Fitting nanobody loops to a sigma-70 region 4 domain-containing protein

A mostly helical surface that mixes greasy side chains with charged and polar ones poses an awkward problem: a binder has to cover the former without stranding the latter away from water. Here the target was an RNA polymerase sigma-70 region 4 domain-containing protein, and the binder was a nanobody.

Target sequence: MDTVGAELHAFLIQLGKKPDCVSHKTAHYVEHILHLLSADDEETLLHFYGIFGHRQETLKSLADERKISMEELAAQIAKHLRQLAITPEWQMVKNLIHPQ

Starting nanobody: QVQLVESGGGPVEAGGSLRLSCAASGRTDDLLEMAWFRQAPGKEREFLSVLDIVLLTASIADSVKGRFTMSRDPAKITVYLQMNGLKPEDTAVYYCAALGFNGNSSDIEDLDKLDWGQGTQVTVSS

Backbone model:
């Protein structure tokens, strides 16, 4: 379902714009969630969202580096978001951000 | 800065159809969402539809659900609004809007923070 991962997507955008929107402990858990991906896939998300000290890069820039279309990269990012969004780790973090 | 150019408006008979296009150019690299709004004379700008560029998910306002559909060209940053079963009350200027990472807003509903096109007139005769 294309709404799966939407909360995580919105949260990562906010985290990139305002890194201190969550506690250090909550940020640490989010970083661990990203480690569930392969190193290459994690690097893509870190740069797409500009989080955890990484420079934010546009979809086009990342796609060009990887020699794929923007559509293909967007689909990969959406796939990764869906994979992470169904994990118990994300559900726990979600409760920390939005208790109740 | 992103430039948005709407096209495809014009006169149409009630019950007819139109497809609006919005082409994005300039600094399109950071786009997150593109949306359609409309503004009838003397009324506030009304949200119609939004598409997330990453998730490829679309939502559409209840007032036009079943008649209007939003889509995109997979090869470029162009979005469409397919409008079917048009009524005289659909007469308005239709606007394309965009939201990016480097914008001042994280919410498509924060109208002051969006990038806007010039609009295209749709006139539905009875």
């Amino acid at each position: 379902m294309d709404t799966v991962g939407a909360e995580l997507h919105a949260f990562l955008i906010q985290l990139g714009k305002k890194p201190d929107c969550v506690s250090h402990k909550t940020a640490h858990y989010v970083e661990h969630i990203l480690h569930l991906l392969s190193a290459d896939d994690e690097e893509t998300l870190l740069h797409f969202y500009g989080i955890f000290g990484h420079r934010q890069e546009t979809l086009k820039s990342l796609a060009d580096e990887r020699k794929i279309s923007m559509e293909e990269l967007a689909a990969q990012i959406a796939k990764h978001l869906r994979q992470l969004a169904i994990t118990p780790e994300w559900q726990m973090v979600k409760n920390l951000i939005h208790p109740q | 800065q992103v430039q948005l150019v709407e096209s495809g408006g014009g006169p149409v008979e009630a019950g007819g159809s139109l497809r609006l296009s919005c082409a994005a150019s300039g600094r399109t690299d950071d786009l997150l969402e593109m949306a359609w709004f409309r503004q009838a004379p003397g009324k506030e700008r009304e949200f119609l539809s939004v598409l997330d560029i990453v998730l490829l998910t679309a939502s559409i306002a209840d007032s036009v659900k079943g008649r209007f559909t939003m889509s995109r060209d997979p090869a470029k940053i162009t979005v469409y609004l397919q409008m079917n079963g048009l009524k005289p009350e659909d007469t308005a200027v239709y606007y394309c809007a965009a939201l990016g990472f480097n914008g001042n807003s994280s919410d498509i509903e924060d109208l002051d923070k969006l990038d806007w096109g010039q609009g295209t007139q749709v006139t539905v005769s009875s």

Every structure and binding outcome here was computed, and none was measured. Numbering runs sequentially along each chain, with no antibody scheme. Each mutant was built on the baseline, the best design up to then, and its changes were kept only if it improved on that design. The first baseline was the starting nanobody, which could not be placed reliably on the target.

Mutant 1. Serine went in place of Thr57 in CDR2 and tyrosine in place of Phe101 in CDR3, and the predicted effect on binding was a decrease. One change removed a methyl group and the other added a hydroxyl. With no dependable binding geometry before or after, neither could be singled out.

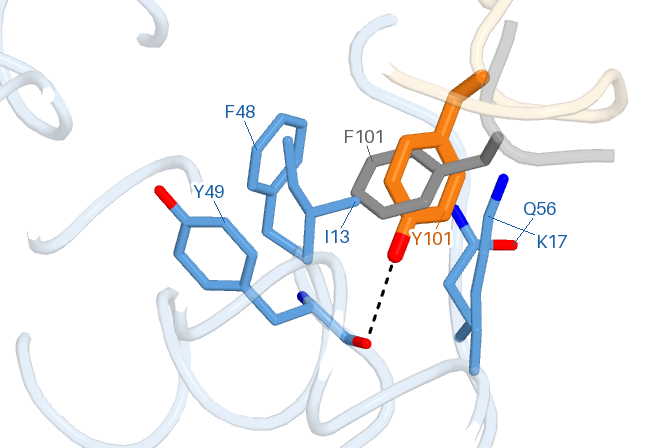
Tyrosine in place of Phe101, with target Ile13, Lys17, Phe48, Tyr49 and Gln56; in the close-ups the old side chain is gray, the new one orange and the target's residues blue. The close-ups each come from a single predicted structure, whose polar contacts are dashed; some don't hold up in repeat predictions, and the text doesn't count them.

Mutant 2. With serine in place of Asp29 in CDR1, predicted binding was weaker than the baseline's. The loop gave up a negative charge, but its position on the target remained uncertain, so contacts offered no explanation.

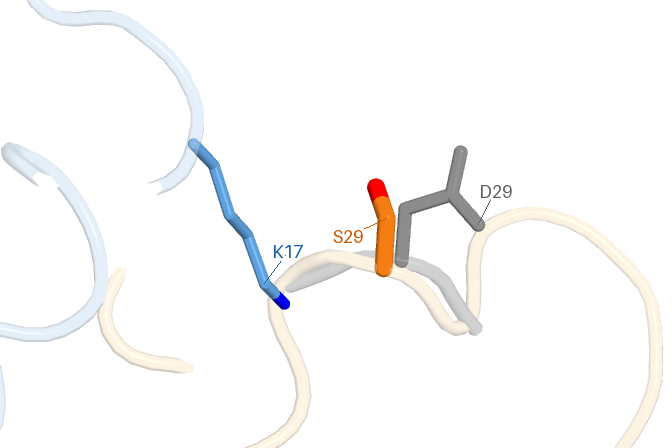
Serine in place of Asp29, with target Lys17 and the old binder laid onto the new pose.

Mutant 3. After lysine was put in place of Gly100 in CDR3, the modelled complex showed impaired binding. A long, positively charged side chain replaced the most flexible residue, and the nanobody still found no clear orientation.

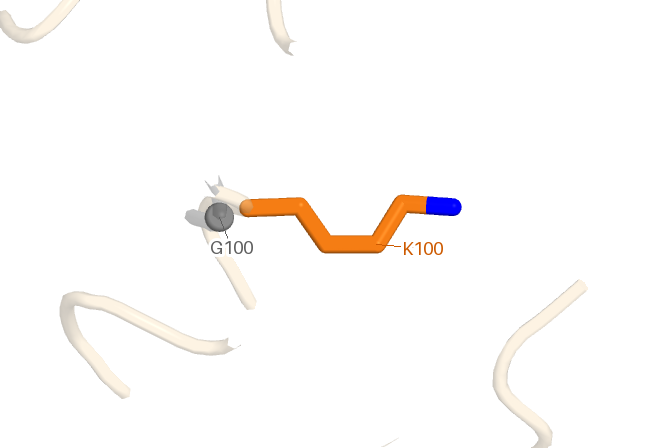
Lysine in place of Gly100, with no target residue close enough to be drawn.

Mutant 4. For alanine in place of Leu32, glutamate in place of Ile53 and threonine in place of Leu55, the prediction was a drop in binding. Together these stripped hydrophobic surface from CDR1 and CDR2, perhaps leaving less to bury, though there were no trustworthy contacts to check.

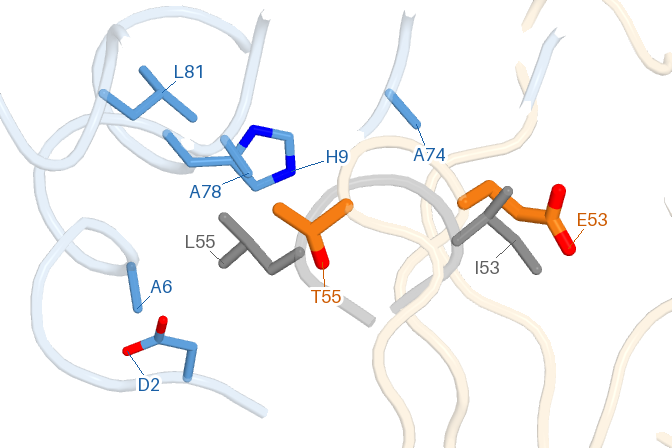
Threonine in place of Leu55 and glutamate in place of Ile53, with target Asp2, Ala6, His9, Ala74, Ala78 and Leu81.

Mutant 5. The mutant with tryptophan in place of Leu55 was expected to bind less strongly than the baseline. Its placement stayed unresolved, so extra hydrophobic bulk at this CDR2 position was apparently not enough to anchor it.

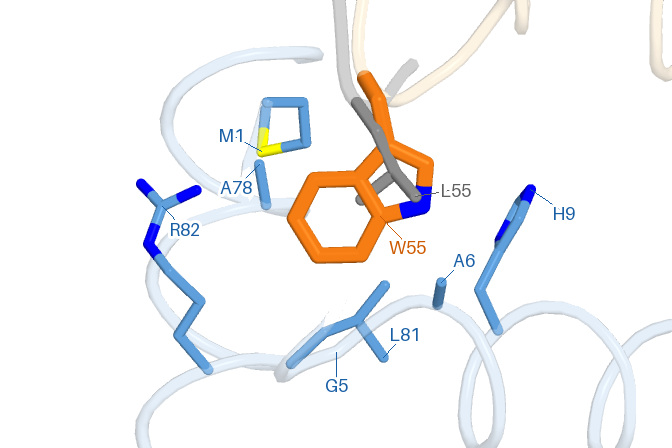
Tryptophan in place of Leu55, with target residues including Ala6, His9, Ala78, Leu81 and Arg82.

Mutant 6. With isoleucine in place of Phe101, computed binding suffered. The side chain stayed hydrophobic but lost its flat ring. Shape may have mattered, although neither design was positioned firmly enough to show it.

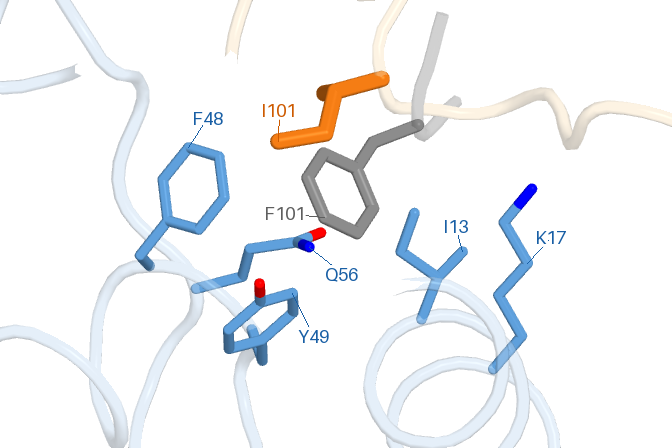
Isoleucine in place of Phe101, with target Ile13, Lys17, Phe48, Tyr49 and Gln56.

Mutant 7. Lysine in place of Leu55 gave a predicted decrease in binding, again without a settled geometry. A charged side chain and a large aromatic one had now both fared worse than leucine, hinting that moderate size and hydrophobicity suited the position.

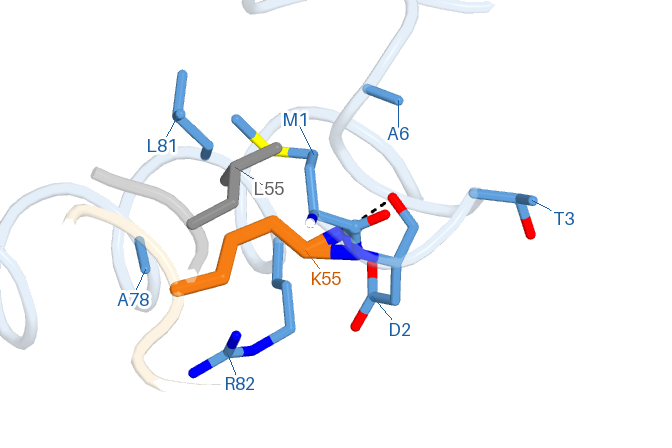
Lysine in place of Leu55, with target residues including Asp2, Ala6, Ala78, Leu81 and Arg82.

Mutant 8. With threonine in place of Gly100, predicted binding was stronger than the baseline's, and this became the new baseline. The nanobody now had a well-defined pose, with a backbone hydrogen bond from Thr100 to target Lys17. Since lysine had not helped here, simply losing glycine was an unlikely explanation. Threonine's compact, branched side chain may have steadied CDR3 in a useful shape.

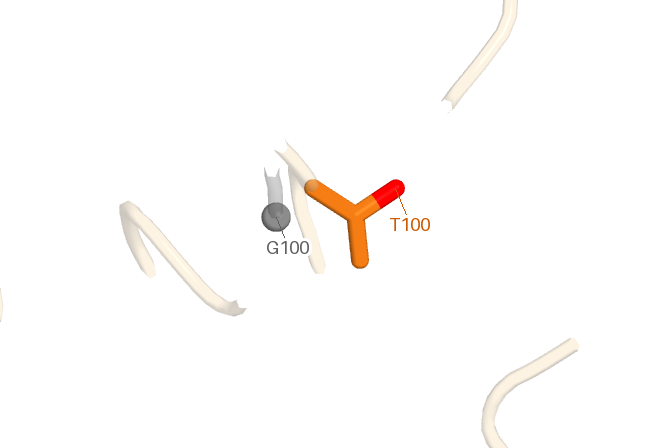
Threonine in place of Gly100, with no target residue close enough to be drawn.

Mutant 9. With isoleucine in place of Val54, serine in place of Phe101 and lysine in place of Gly103, modelled binding was severely impaired. In the baseline, Val54 sat against target His9, Phe48 and Ile77. Phe101 lay across target Ile13, Gly16, Lys17, Tyr49 and Gln56 and made a backbone hydrogen bond to Lys17, which Gly103 only grazed. The mutant lost its defined pose. Removing the ring was a plausible cause, but so were crowding at 54 and a positive charge near Lys17.

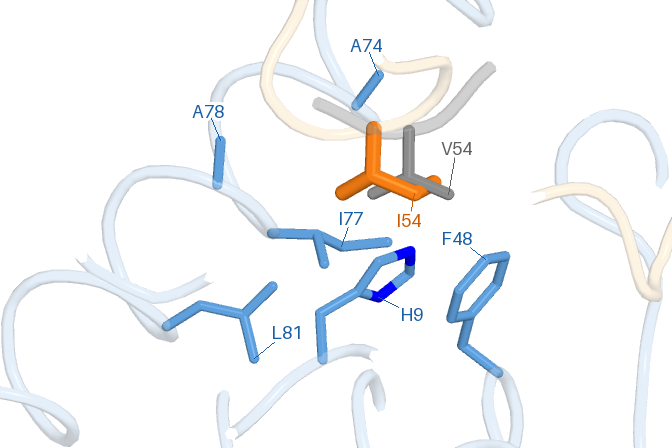
Isoleucine in place of Val54, with target His9, Phe48, Ala74, Ile77, Ala78 and Leu81.

Mutant 10. For asparagine in place of Asp52 in CDR2, the computed result was a decrease in binding. Asp52 had hydrogen-bonded to target His9, and with the amide the whole placement became uncertain. The two side chains are nearly the same size, which suggested that the histidine preferred the charged carboxylate, a stronger hydrogen-bond acceptor.

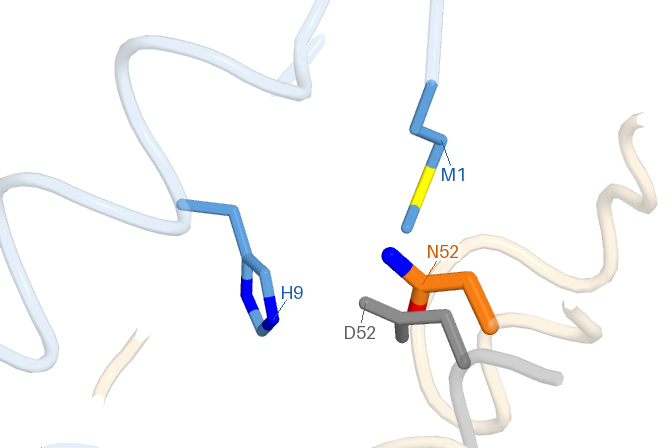
Asparagine in place of Asp52, with target Met1 and His9.

Mutant 11. With tryptophan in place of Phe101 and alanine in place of Ser105, predicted binding was far stronger than the baseline's, and both changes were carried forward. Trp101 kept the contacts with target Ile13, Lys17, Tyr49 and Gln56, and it reached Phe48 while losing Gly16. Both positions retained their backbone hydrogen bonds to Lys17. The broader ring probably covered the hydrophobic patch better, but alanine's share of the gain was not separated out.

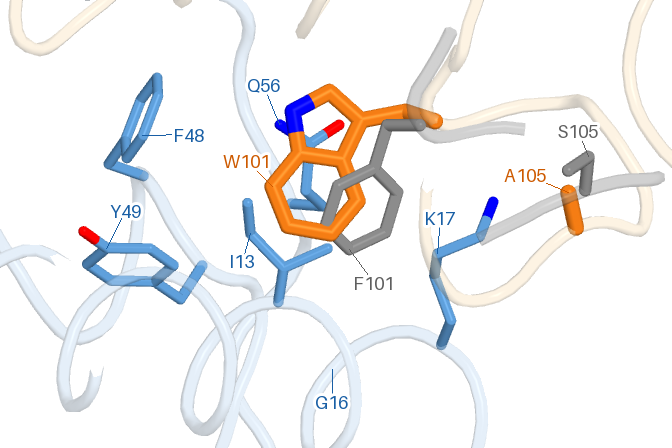
Tryptophan in place of Phe101 and alanine in place of Ser105, with target Ile13, Gly16, Lys17, Phe48, Tyr49 and Gln56.

Mutant 12. After isoleucine went in place of Leu55, lysine in place of Ala105 and leucine in place of Asp107, the modelled complex bound far more poorly. Leu55 had rested on target Ala6, His9 and Ala78, the Ala105 backbone had bonded to Lys17, and Asp107 had hydrogen-bonded to Gln14. No reliable pose survived. Altered branching, a positive charge beside Lys17 and the loss of a polar partner for Gln14 could each have contributed.

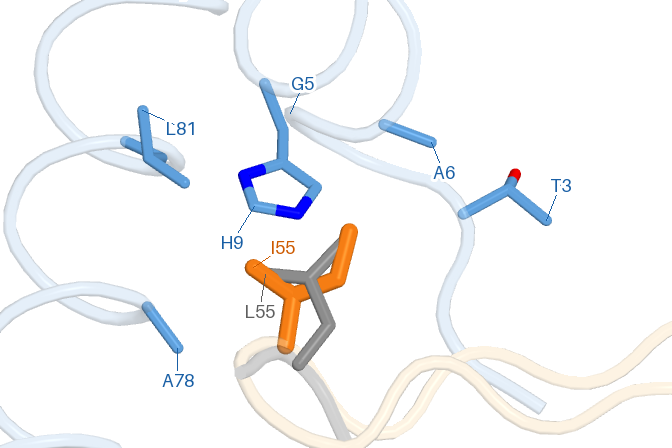
Isoleucine in place of Leu55, with target Thr3, Gly5, Ala6, His9, Ala78 and Leu81.

Mutant 13. Asparagine in place of Gly103 brought a predicted increase in binding and joined the baseline. Position 103 made a backbone hydrogen bond to target Lys17 both before and after, while Trp101 lost its own, so the contacts did not explain the gain. Asparagine tolerates many of the turn conformations that glycine does, and may have held this one with less flexibility.

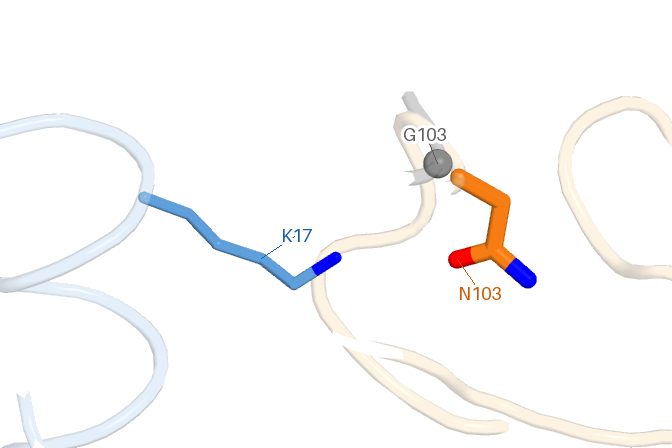
Asparagine in place of Gly103, with target Lys17.

Mutant 14. The mutant with glutamine in place of Asp29, aspartate in place of Leu55 and histidine in place of Thr57 was expected to bind far more weakly than the baseline. Asp29 had lain against target Thr58 and Lys60, Leu55 against Ala6, His9 and Ala78, and Thr57 against Thr3. The new design could not be placed with confidence. A carboxylate on that largely nonpolar patch would probably be costly, though losing the acid near Lys60 or enlarging 57 may also have hurt.

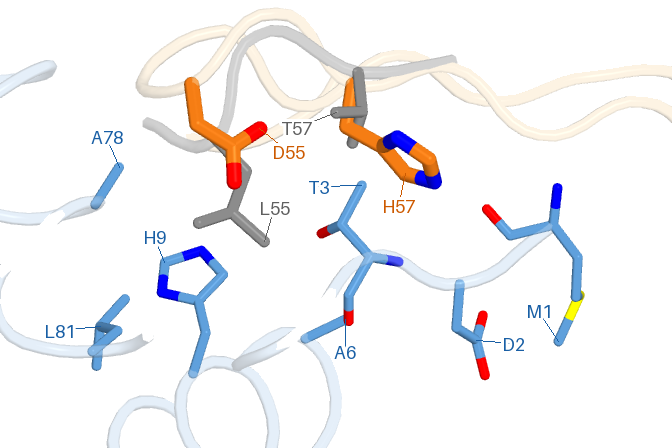
Aspartate in place of Leu55 and histidine in place of Thr57, laid onto the earlier design's pose, with target residues including Thr3, Ala6, His9 and Ala78.

Mutant 15. With aspartate in place of Asn104, computed binding was essentially unchanged, and the baseline stood. Both residues only brushed target Lys17, so the added negative charge apparently had little to engage.

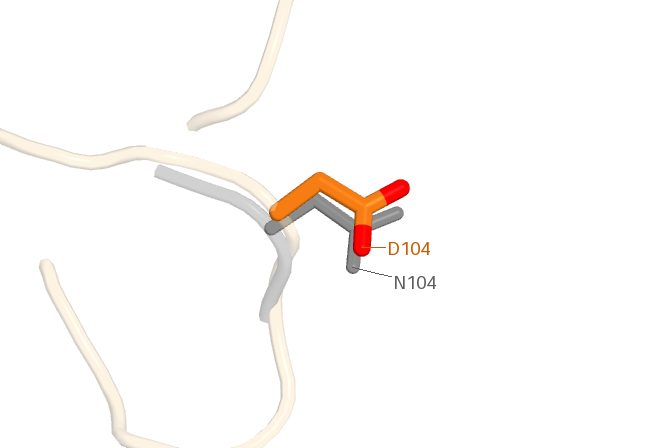
Aspartate in place of Asn104, with no target residue close enough to be drawn.

Mutant 16. For methionine in place of Trp101 and glutamate in place of Ser106, the prediction was a large decrease in binding. Tryptophan had been contacting target Ile13, Lys17, Tyr49 and Gln56. Methionine held the last two and picked up Phe48, but let go of Ile13 and Lys17. Position 106 stayed peripheral, skimming Ile13, Gln14 and Lys18 where serine had skimmed Ile13, Lys17 and Lys18. A thin, flexible chain probably could not span the patch as the ring did, though glutamate may have shared the blame.

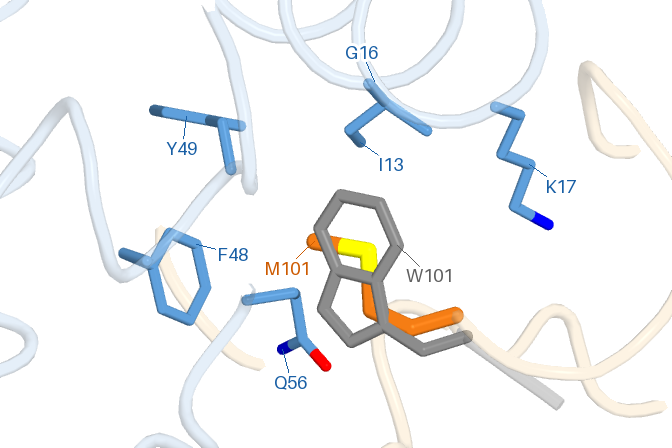
Methionine in place of Trp101, with target Ile13, Gly16, Lys17, Phe48, Tyr49 and Gln56.

Mutant 17. With glutamine in place of Leu56, aspartate in place of Asn104 and isoleucine in place of Ser106, predicted binding exceeded the baseline's, and all three changes were kept. Leu56 had had no consistent partner, whereas Gln56 lightly touched target Glu71 and Ala74. Asp104 grazed Lys18 as well as Lys17. Ile106 turned serine's glancing contacts into real packing against Lys18, presumably along its hydrocarbon stem. Aspartate alone had been neutral, which pointed toward the other two changes or the combination.

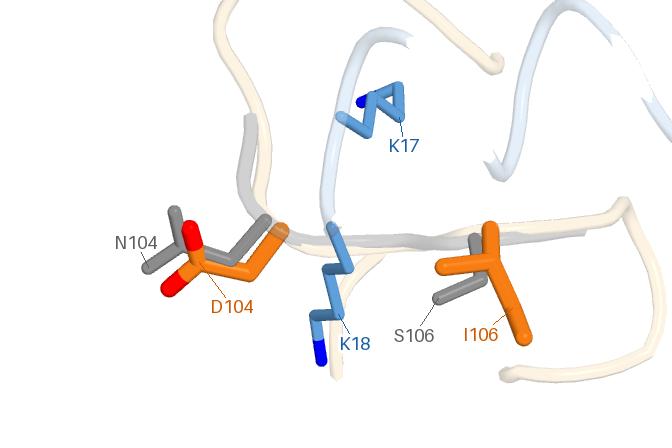
Isoleucine in place of Ser106 and aspartate in place of Asn104, with target Lys17 and Lys18.

Mutant 18. With valine in place of Leu32, aspartate in place of Glu33 and valine in place of Ala105, modelled binding fell sharply. Leu32 had pressed against target Ile13, which the shorter valine scarcely reached. Neither acid at 33 had a lasting target contact, and 105 kept its backbone bond to Lys17. Looser packing on Ile13 was the visible loss, but the other changes could have disturbed the loops.

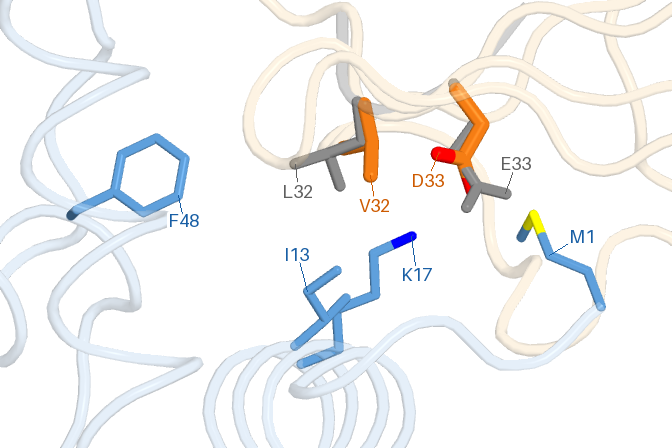
Valine in place of Leu32 and aspartate in place of Glu33, with target Met1, Ile13, Lys17 and Phe48.

Mutant 19. Phenylalanine in place of Val54 produced a large predicted decrease in binding. Valine had nestled among target His9, Phe48 and Ile77. The ring left all three for Leu59, and binder Trp101 lost the Phe48 contact it had in this baseline. The pocket was probably too small for phenylalanine, so the misfit spread to the packing of CDR3.

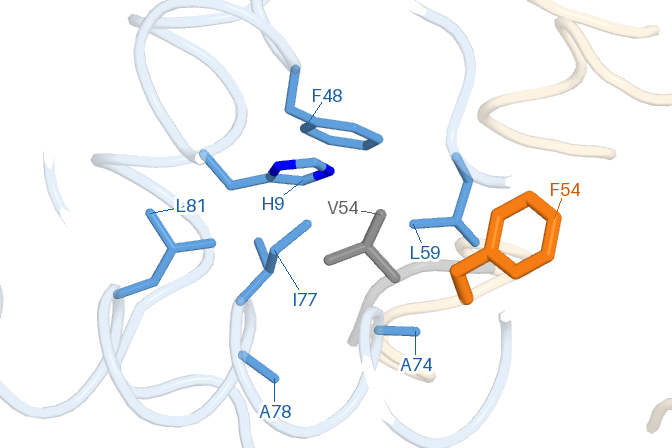
Phenylalanine in place of Val54, with target His9, Phe48, Leu59, Ala74, Ile77, Ala78 and Leu81.

The best design overall was mutant 17, which had a confidently modelled interface and far stronger predicted binding than the start. It carried the new residues Gln56, Thr100, Trp101, Asn103, Asp104, Ala105 and Ile106.

Final nanobody: QVQLVESGGGPVEAGGSLRLSCAASGRTDDLLEMAWFRQAPGKEREFLSVLDIVLQTASIADSVKGRFTMSRDPAKITVYLQMNGLKPEDTAVYYCAALTWNNDAIDIEDLDKLDWGQGTQVTVSS

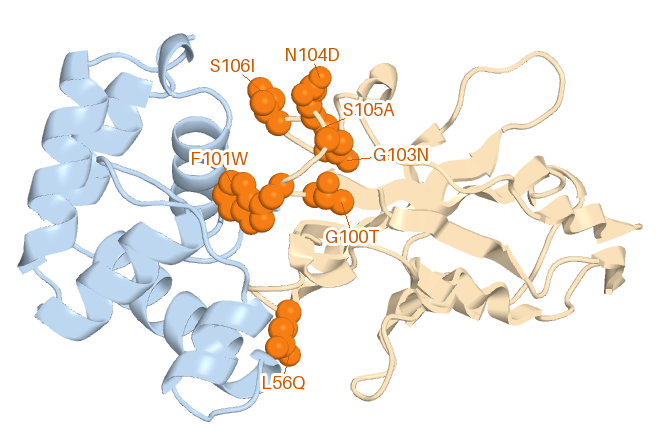
The whole final complex, with the target pale blue, the binder pale orange and the side chains that differ from the start as orange spheres.

For this target, the predictions favored a broad aromatic ring at binder position 101, with tryptophan covering target Ile13, Gly16, Lys17, Phe48, Tyr49 and Gln56. Around it they favored a CDR3 that offered its backbone to Lys17, through Thr100, Asn103 and Ala105, with hydrophobic Ile106 against Lys18. In CDR2 they favored a carboxylate at 52 for target His9, a small valine at 54 among His9, Phe48 and Ile77, and leucine at 55 against Ala6 and His9. In CDR1, the preferred residues were leucine at 32, long enough to reach Ile13, and aspartate at 29, beside Thr58 and Lys60.

On single changes, the predictions argued against a bulky ring at 54, a neutral amide at 52, tryptophan or lysine at 55, lysine at 100 and isoleucine at 101. Less certainly, because other changes came along, they also disfavored shortening Leu32, putting serine or methionine at 101, and placing lysine at 103 or 105, next to the target's own Lys17.